# Designing a nanobody against a DUF305 protein

The target is a DUF305 domain-containing protein from Sphingobacteriaceae.

Target sequence: MKITHFLILSTTLSISMTSCSNPSTKQNDVHSEMNHDSMSSNVMDTSSSHGSGTSGAMNKMMSDMHQIQMTGNVDVDFAMMMKAHHQGAVDMAKEELRSGTADQVKSMAGKIVDAQEKEIDELNNFIESHKRPQKDYDPMNKEVGFGKVMNRNMTMMMDMPKAEDGSTDQQFARMMLPHHRSAVFMAEGFVQSGKDPKLLAMSKKMIADQKAEIKELQDWLSSIGPNPNR

Starting nanobody, numbered sequentially along the chain: QVQLVESGGGSVQAGGSLRLSCAASGSISTLDIAGWYRQAPGKQRELVAAITSDGGTNYADFVKGRFTISRDNAKNTVYLQMNSLKPEDTAVYYCKAVRWDTGSKGGYYQYWGQGTQVTVSS

Predicted starting complex, target first:
Amino acid sequence: MKITHFLILSTTLSISMTSCSNPSTKQNDVHSEMNHDSMSSNVMDTSSSHGSGTSGAMNKMMSDMHQIQMTGNVDVDFAMMMKAHHQGAVDMAKEELRSGTADQVKSMAGKIVDAQEKEIDELNNFIESHKRPQKDYDPMNKEVGFGKVMNRNMTMMMDMPKAEDGSTDQQFARMMLPHHRSAVFMAEGFVQSGKDPKLLAMSKKMIADQKAEIKELQDWLSSIGPNPNR
Amino acid sequence: QVQLVESGGGSVQAGGSLRLSCAASGSISTLDIAGWYRQAPGKQRELVAAITSDGGTNYADFVKGRFTISRDNAKNTVYLQMNSLKPEDTAVYYCKAVRWDTGSKGGYYQYWGQGTQVTVSS
């Protein structure tokens, strides 16, 4: 049986053990310059410094999220992290639209671009209007509250698949699953701690939409992937 | 560049303890998250515990309270103290670490160890 890599990826994501420690080192102010460069590039470039294709987009997202400096405000910190997280999904989905061949997967990618670009704009507007937020949690306390949520989210990102063989469609679906599981986990934690009514409403919609997308991606992968018992 | 080597596995009776070590060659101080996974026969690999470079820890729900992850940056080593072991903890335990570059080019790197067997007899 030659499918060990696929099985490894599936198991690690179901444990619900995550850590999200969001050390940000290059924050001049609340996202004015660094994130704009990363986000506005629309880097679907297969020759980028982060690697190529869908894996490159994921790697860039991970790097960008790691550089975010937490302010200590739940609403703002969620918005900054989710914006970078969404940009990764948009970049991966644009690579699928460019290079993918499966109509169902390209349709999913198109919906993700449309929905998540709109959400990126809303998250950015929130960040821009809250540049000096009051602290309401300790991001260095990883054992309680939103600090724990963000700490757990980072270890979910440890479960990213390796760069693998396979079509652009397969790479997209395999990478988007853990991306979406992480987004749902972060948004669910935010619903417990957040205060802004618009962000809360957006987060509840994110949870519902991305859970539906997880199922759609899983169903497609099951329909085309090797099965050791087939 | 970074190689991870696990040690400390072995056989133990239920209720016993083991301490796993994961020694890194190269510059472990640049590893942003390290952790332990396990894979039992016929099962998929699953996360056990993880620790960030600034000491944040996370545990799988099934092992929290029995296991403690720690790191010693001076020794380039990550530890998993496993107490109150059960037969269902029998598995190969793998060390994993990730690193990302903070430069303008950025990058995300993953490293796996070769695994160490843990066997818990009833």

All structures and binding effects here are computed, and none has been tested by experiment.

## 1. What happens with A50L, V98W and W100F?

Predicted binding is far weaker. In the starting nanobody, Ala50 rests against the target's Thr155, Val98 against Met158, and Trp100 against His66 and Met154. The mutant has no reliable placement on the target. Enlarging two small contact residues may crowd the interface, while phenylalanine offers less surface than tryptophan.

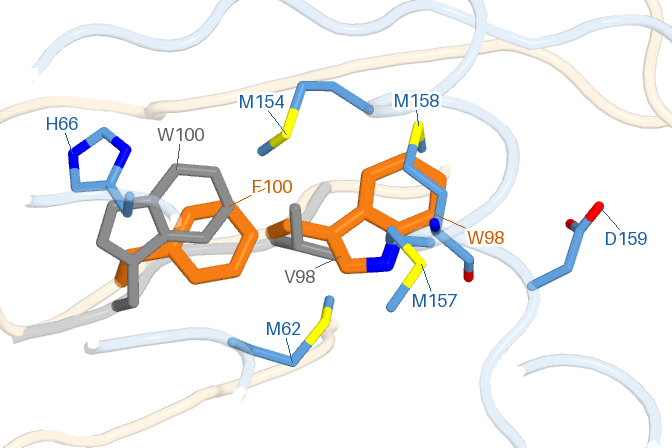
W100F and V98W laid onto the earlier pose near target Met62, His66, Met154 and Met158, with old side chains gray, new ones orange and target residues blue. Only one of the repeated predictions is pictured each time, with dashes for its possible hydrogen bonds; some don't hold up in repeat predictions, and the text doesn't count them.

## 2. How do N58H and D101N affect binding?

The modelled interface improves, and both substitutions are kept. In CDR2, His58 retains asparagine's packing against the target's Arg152 and Thr155 and adds a hydrogen bond to Arg152, a plausible source of the gain. The nanobody also repositions, and Asn101 in CDR3 only grazes target Ser63, where aspartate made a backbone hydrogen bond.

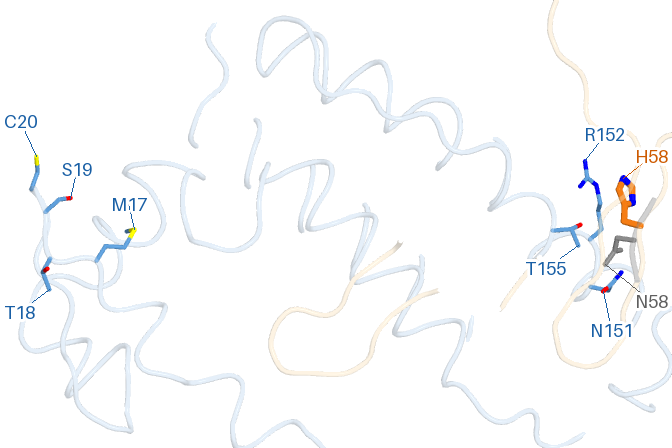
N58H beside target Asn151, Arg152 and Thr155.

## 3. What follows from T52P and T102V?

This mutant ranks far below the best design so far. The binder's Thr52 only brushes the target's Asn151 and Thr155, and Thr102 has no lasting contact, yet replacing them leaves the binding arrangement uncertain. Proline restricts the backbone and cannot donate a backbone hydrogen bond, so it may distort CDR2.

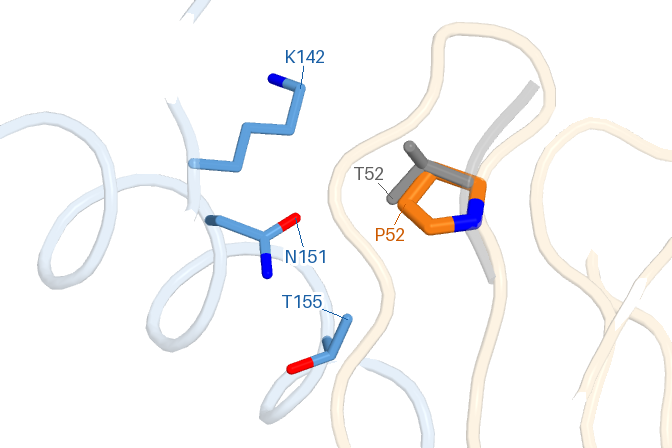
T52P laid onto the earlier pose near target Lys142, Asn151 and Thr155.

## 4. How does a mutant with G56Q and W100T fare?

It is expected to be a much weaker binder, and no dependable complex emerges. Threonine is probably too small to replace the binder's Trp100 against target Ser63 and His66. Glutamine also adds bulk at Gly56 of CDR2, close to target Lys142 and Asn151. Either could be responsible.

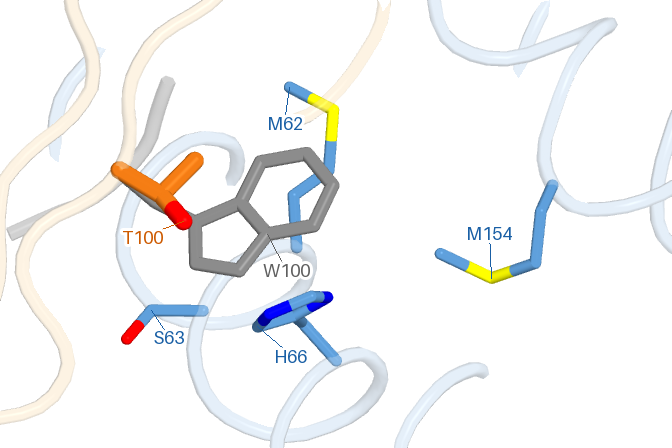
W100T laid onto the earlier pose near target Met62, Ser63, His66 and Met154.

## 5. What do T57V and G106P do?

Predicted binding is stronger, making this the best design so far. The binder's Val57 preserves threonine's hydrogen bond to target Asn151, which uses the backbone and needs no hydroxyl. As the nanobody resettles, Pro106 lies against target His50, where glycine had no stable contact. That packing, or a stiffer CDR3, may help.

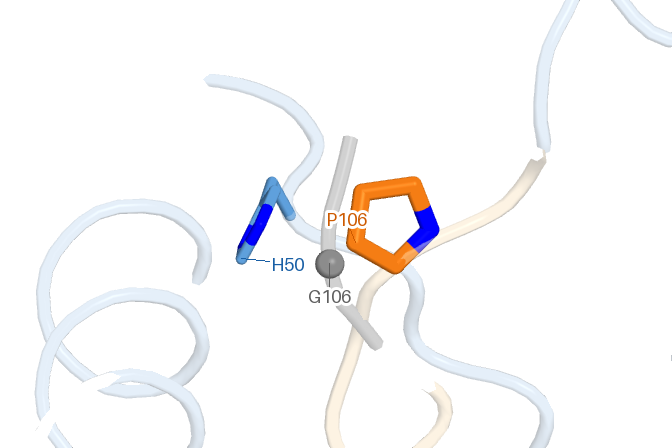
G106P near target His50, with the old binder laid onto the new pose.

## 6. What changes with K105N and Y108F?

The modelled interface deteriorates. The binder's Phe108 still lies against target Asn59 and Met62, but without tyrosine's hydroxyl it loses the hydrogen bond to the Met157 backbone. Neither lysine nor asparagine at binder position 105 holds the target. The lost bond may matter here, though the binding position also moves.

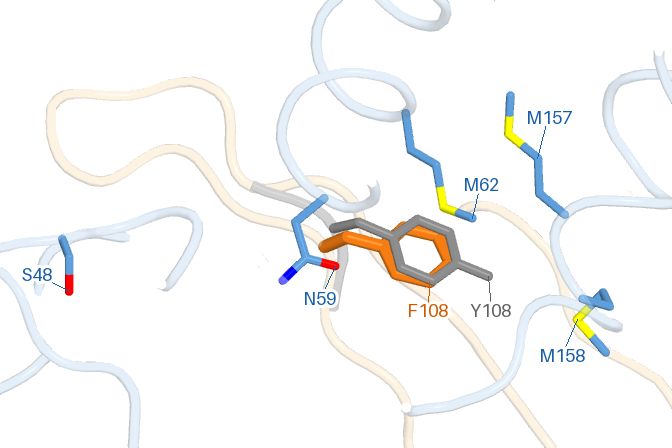
Y108F near target Asn59, Met62, Met157 and Met158.

## 7. Where do N101K and Y111I leave the design?

It ranks lower. The binder's Lys101 makes a backbone hydrogen bond to target Ser63, which asparagine only grazed, and a change in orientation brings binder Asp54 against target Met140. Binder position 111 stays off the target before and after. These added contacts do not explain the decline.

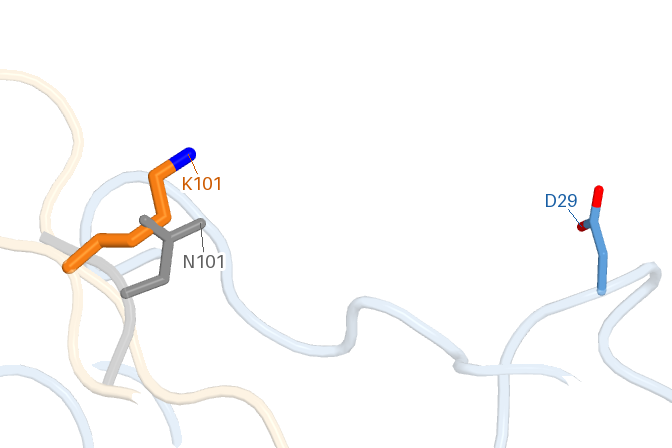
N101K with target Asp29.

## 8. What is the effect of G56A and Y108V?

Predicted binding is much weaker, with no trustworthy model of the complex. Valine lacks both the ring that the binder's Tyr108 sets against target Asn59 and Met62 and the hydroxyl that reaches Met157. Even alanine may also be awkward at binder position 56, since glycine permits backbone angles that other residues resist.

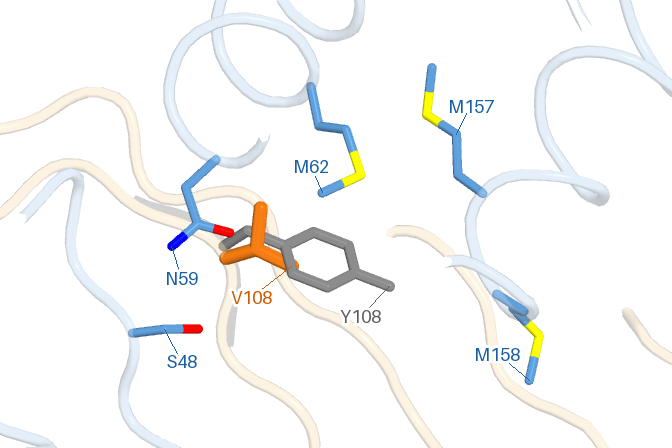
Y108V laid onto the earlier pose near target Asn59, Met62 and Met157.

## 9. How do I28P, N101Y and Y109W compare?

The mutant is expected to be a weaker binder. The larger rings find little to hold in the altered arrangement: binder Tyr101 merely skims target Ser63, as asparagine did, and Trp109 gains only a glancing contact with target Asp45. Binder position 28 remains outside the interface. The contacts offer no clear cause.

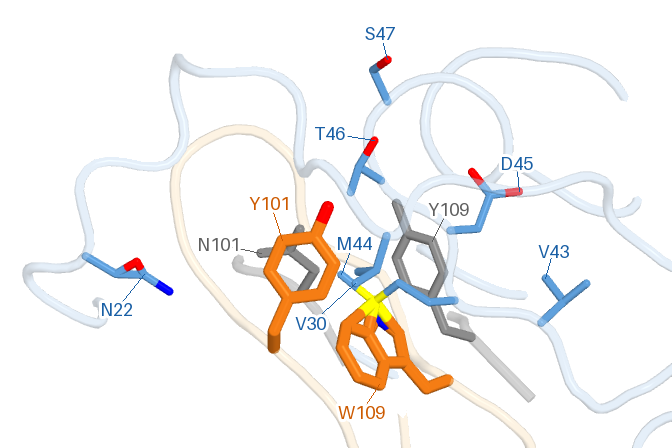
Y109W and N101Y with target Val43, Met44 and Asp45 among the residues drawn.

## 10. What comes of N101T, K105N and P106R?

Predicted binding is essentially unchanged, and the substitutions are not kept. The binder's Arg106 trades proline's packing against target His50 for a backbone hydrogen bond to it and a salt bridge with target Asp64. However, it also sits near the target's positive Lys60, which may offset those gains. With the nanobody repositioned, its Thr101 makes a backbone hydrogen bond to target Ser63, Asn105 brushes His50, and Tyr111 meets Met44.

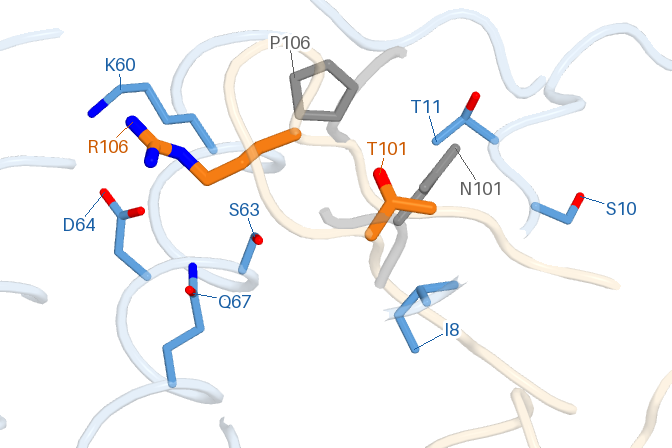
P106R and N101T near target Lys60, Ser63 and Asp64, with the old binder laid onto the new pose.

## 11. What happens with D32N, S53I and Y108F?

This mutant ranks higher, and all three substitutions carry forward. The binder's Phe108 gives up the bond to target Met157 but, in a new orientation, adds Met58 and Met160 to its contacts with Asn59 and Met62. Binder Asn101 gains a backbone hydrogen bond to target Asn59.

There are losses too. Asn32 in CDR1 drops aspartate's hydrogen bond and packing with target His66, which binder Ile53 only grazes. The binder's Asp54 loses its salt bridge to target Lys142, and Pro106 leaves His50. Methionines suit a nonpolar ring, but Y108F also appears in the lower-ranked mutant 6, so any benefit seems to depend on the accompanying changes.

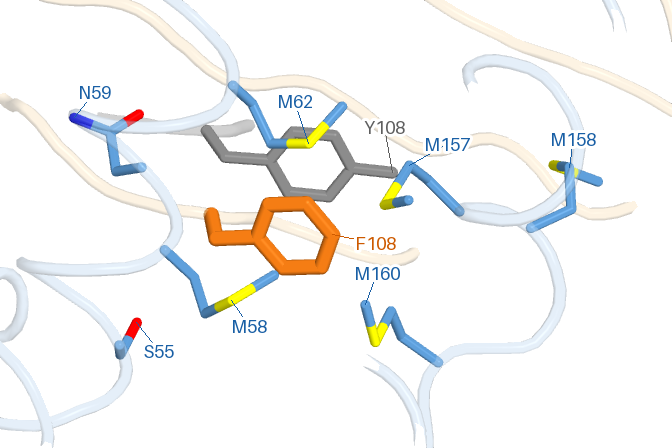
Y108F among target Met58, Asn59, Met62 and Met160.

## 12. What do S29P and R99S do?

The modelled interface improves, giving a new best design so far. Neither binder position consistently touches the target, before or after. The nanobody adjusts its seating, and its Asn101 gains a hydrogen bond to target Ser63. The effect is presumably indirect, perhaps through the shapes of CDR1 and CDR3.

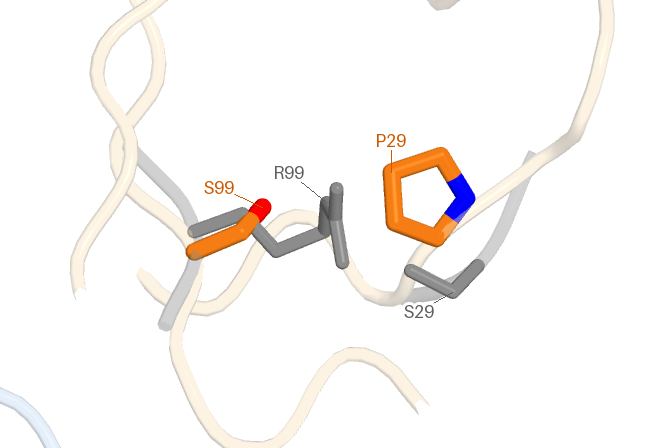
R99S and S29P, with no target residue close enough to draw.

## 13. How do A34E and H58Q affect the design?

Predicted binding becomes far weaker, and the nanobody cannot be placed with confidence. Glutamate puts a charge where the binder's small Ala34 skirts target Met158, probably a poor match for that nonpolar side chain. Glutamine also removes the ring that binder His58 lays against target Arg152 and Thr155.

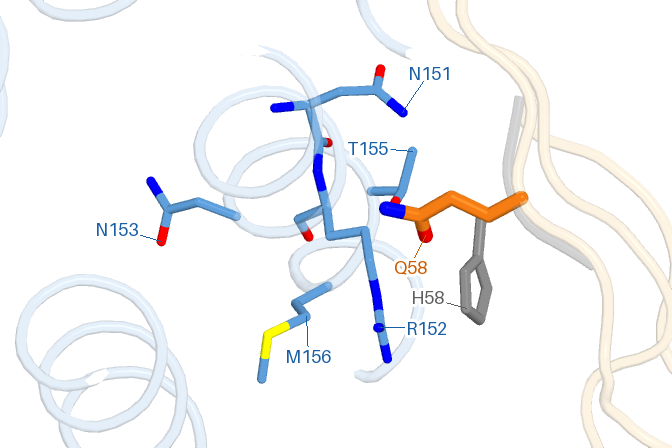
H58Q laid onto the earlier pose near target Arg152 and Thr155.

## 14. What results from G56S and K105N?

The mutant ranks much lower. Like glycine, binder Ser56 only brushes target Lys142 and Asn151, and position 105 remains free. But the nanobody moves, losing hydrogen bonds from its Val57 to target Asn151 and from Asn101 to Ser63, although its Tyr37 gains one to the target's Asp159 backbone. K105N also occurs in the neutral mutant 10, whereas every Gly56 replacement accompanies a large decline, suggesting that CDR2 needs this glycine.

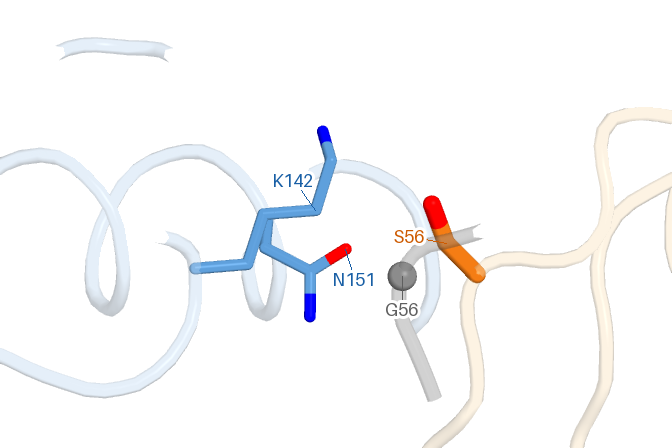
G56S beside target Lys142 and Asn151.

## 15. What about P106L and Q110N?

The modelled interface deteriorates sharply. The binder's Gln110 hydrogen-bonds to the backbone of target Pro161, while asparagine, one carbon shorter, only skims that loop. Binder Leu106 touches the target as lightly as proline did, but Phe108 loses its packing and backbone pairing with target Ser55. Shorter reach and a looser CDR3 may both contribute.

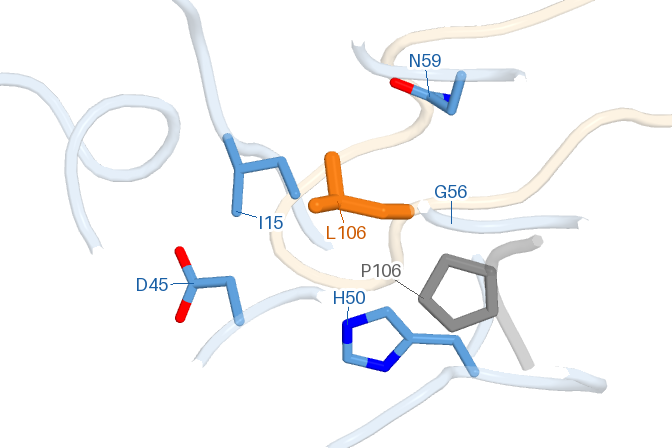
P106L near target His50, Gly56 and Asn59.

## 16. How does the design respond to I33T and W100I?

It is expected to be a far weaker binder. The binder's Trp100 spans target Asn59, Met62, Ser63, His66 and Met154, whereas isoleucine reaches only Ser63 and His66. Binder Thr33 keeps isoleucine's contact with target Met158 and adds Thr155.

As the nanobody shifts, its Tyr37 loses a hydrogen bond to target Met158, Val98 loses its packing there, and Asn101 loses its bond to Asn59. Binder Asp54 regains target Lys142 and meets Met140, evidently without compensating. The smaller side chain at position 100 is a likely cause.

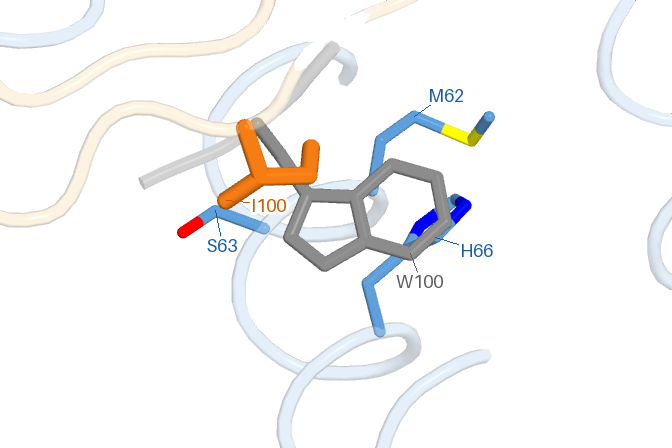
W100I near target Met62, Ser63 and His66, with the old binder laid onto the new pose.

## What the predictions favor

Mutant 12 is the best overall and ranks far above the start, with a confidently modelled interface. It carries S29P, D32N, S53I, T57V, N58H, R99S, D101N, G106P and Y108F.

Final nanobody: QVQLVESGGGSVQAGGSLRLSCAASGSIPTLNIAGWYRQAPGKQRELVAAITIDGGVHYADFVKGRFTISRDNAKNTVYLQMNSLKPEDTAVYYCKAVSWNTGSKPGFYQYWGQGTQVTVSS

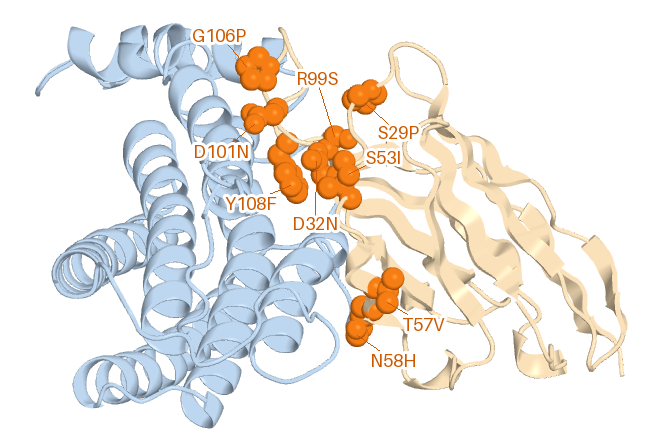
The final complex, with the target pale blue, the binder pale orange and side chains that differ from the start as orange spheres.

The predictions favor covering the target's methionine-rich surface with aromatic and other nonpolar side chains. In the binder, tryptophan at 100 spans Met62, His66 and Met154 of the target, while an aromatic ring at 108, here phenylalanine, covers Met58, Met62 and Met160. Binder Ile33, Val98, Tyr37 and Lys96 surround target Met158, and small Ala50 fits against Thr155.

Polar groups secure this patch. The binder's Tyr37, Lys96 and Gln110 hydrogen-bond to the target's stretch from Met158 to Pro161. Binder Asn101 engages target Asn59 and Ser63, the Val57 backbone holds Asn151, and His58 lies against Arg152 and Thr155.

Because substitutions always come in combination, the cautions are inferences. The models argue against shrinking binder Trp100 or Gln110, replacing Gly56, removing the ring at 108, putting proline at 52, or adding bulk or charge at 34, 50 and 98. Extra salt bridges alone do not guarantee stronger predicted binding.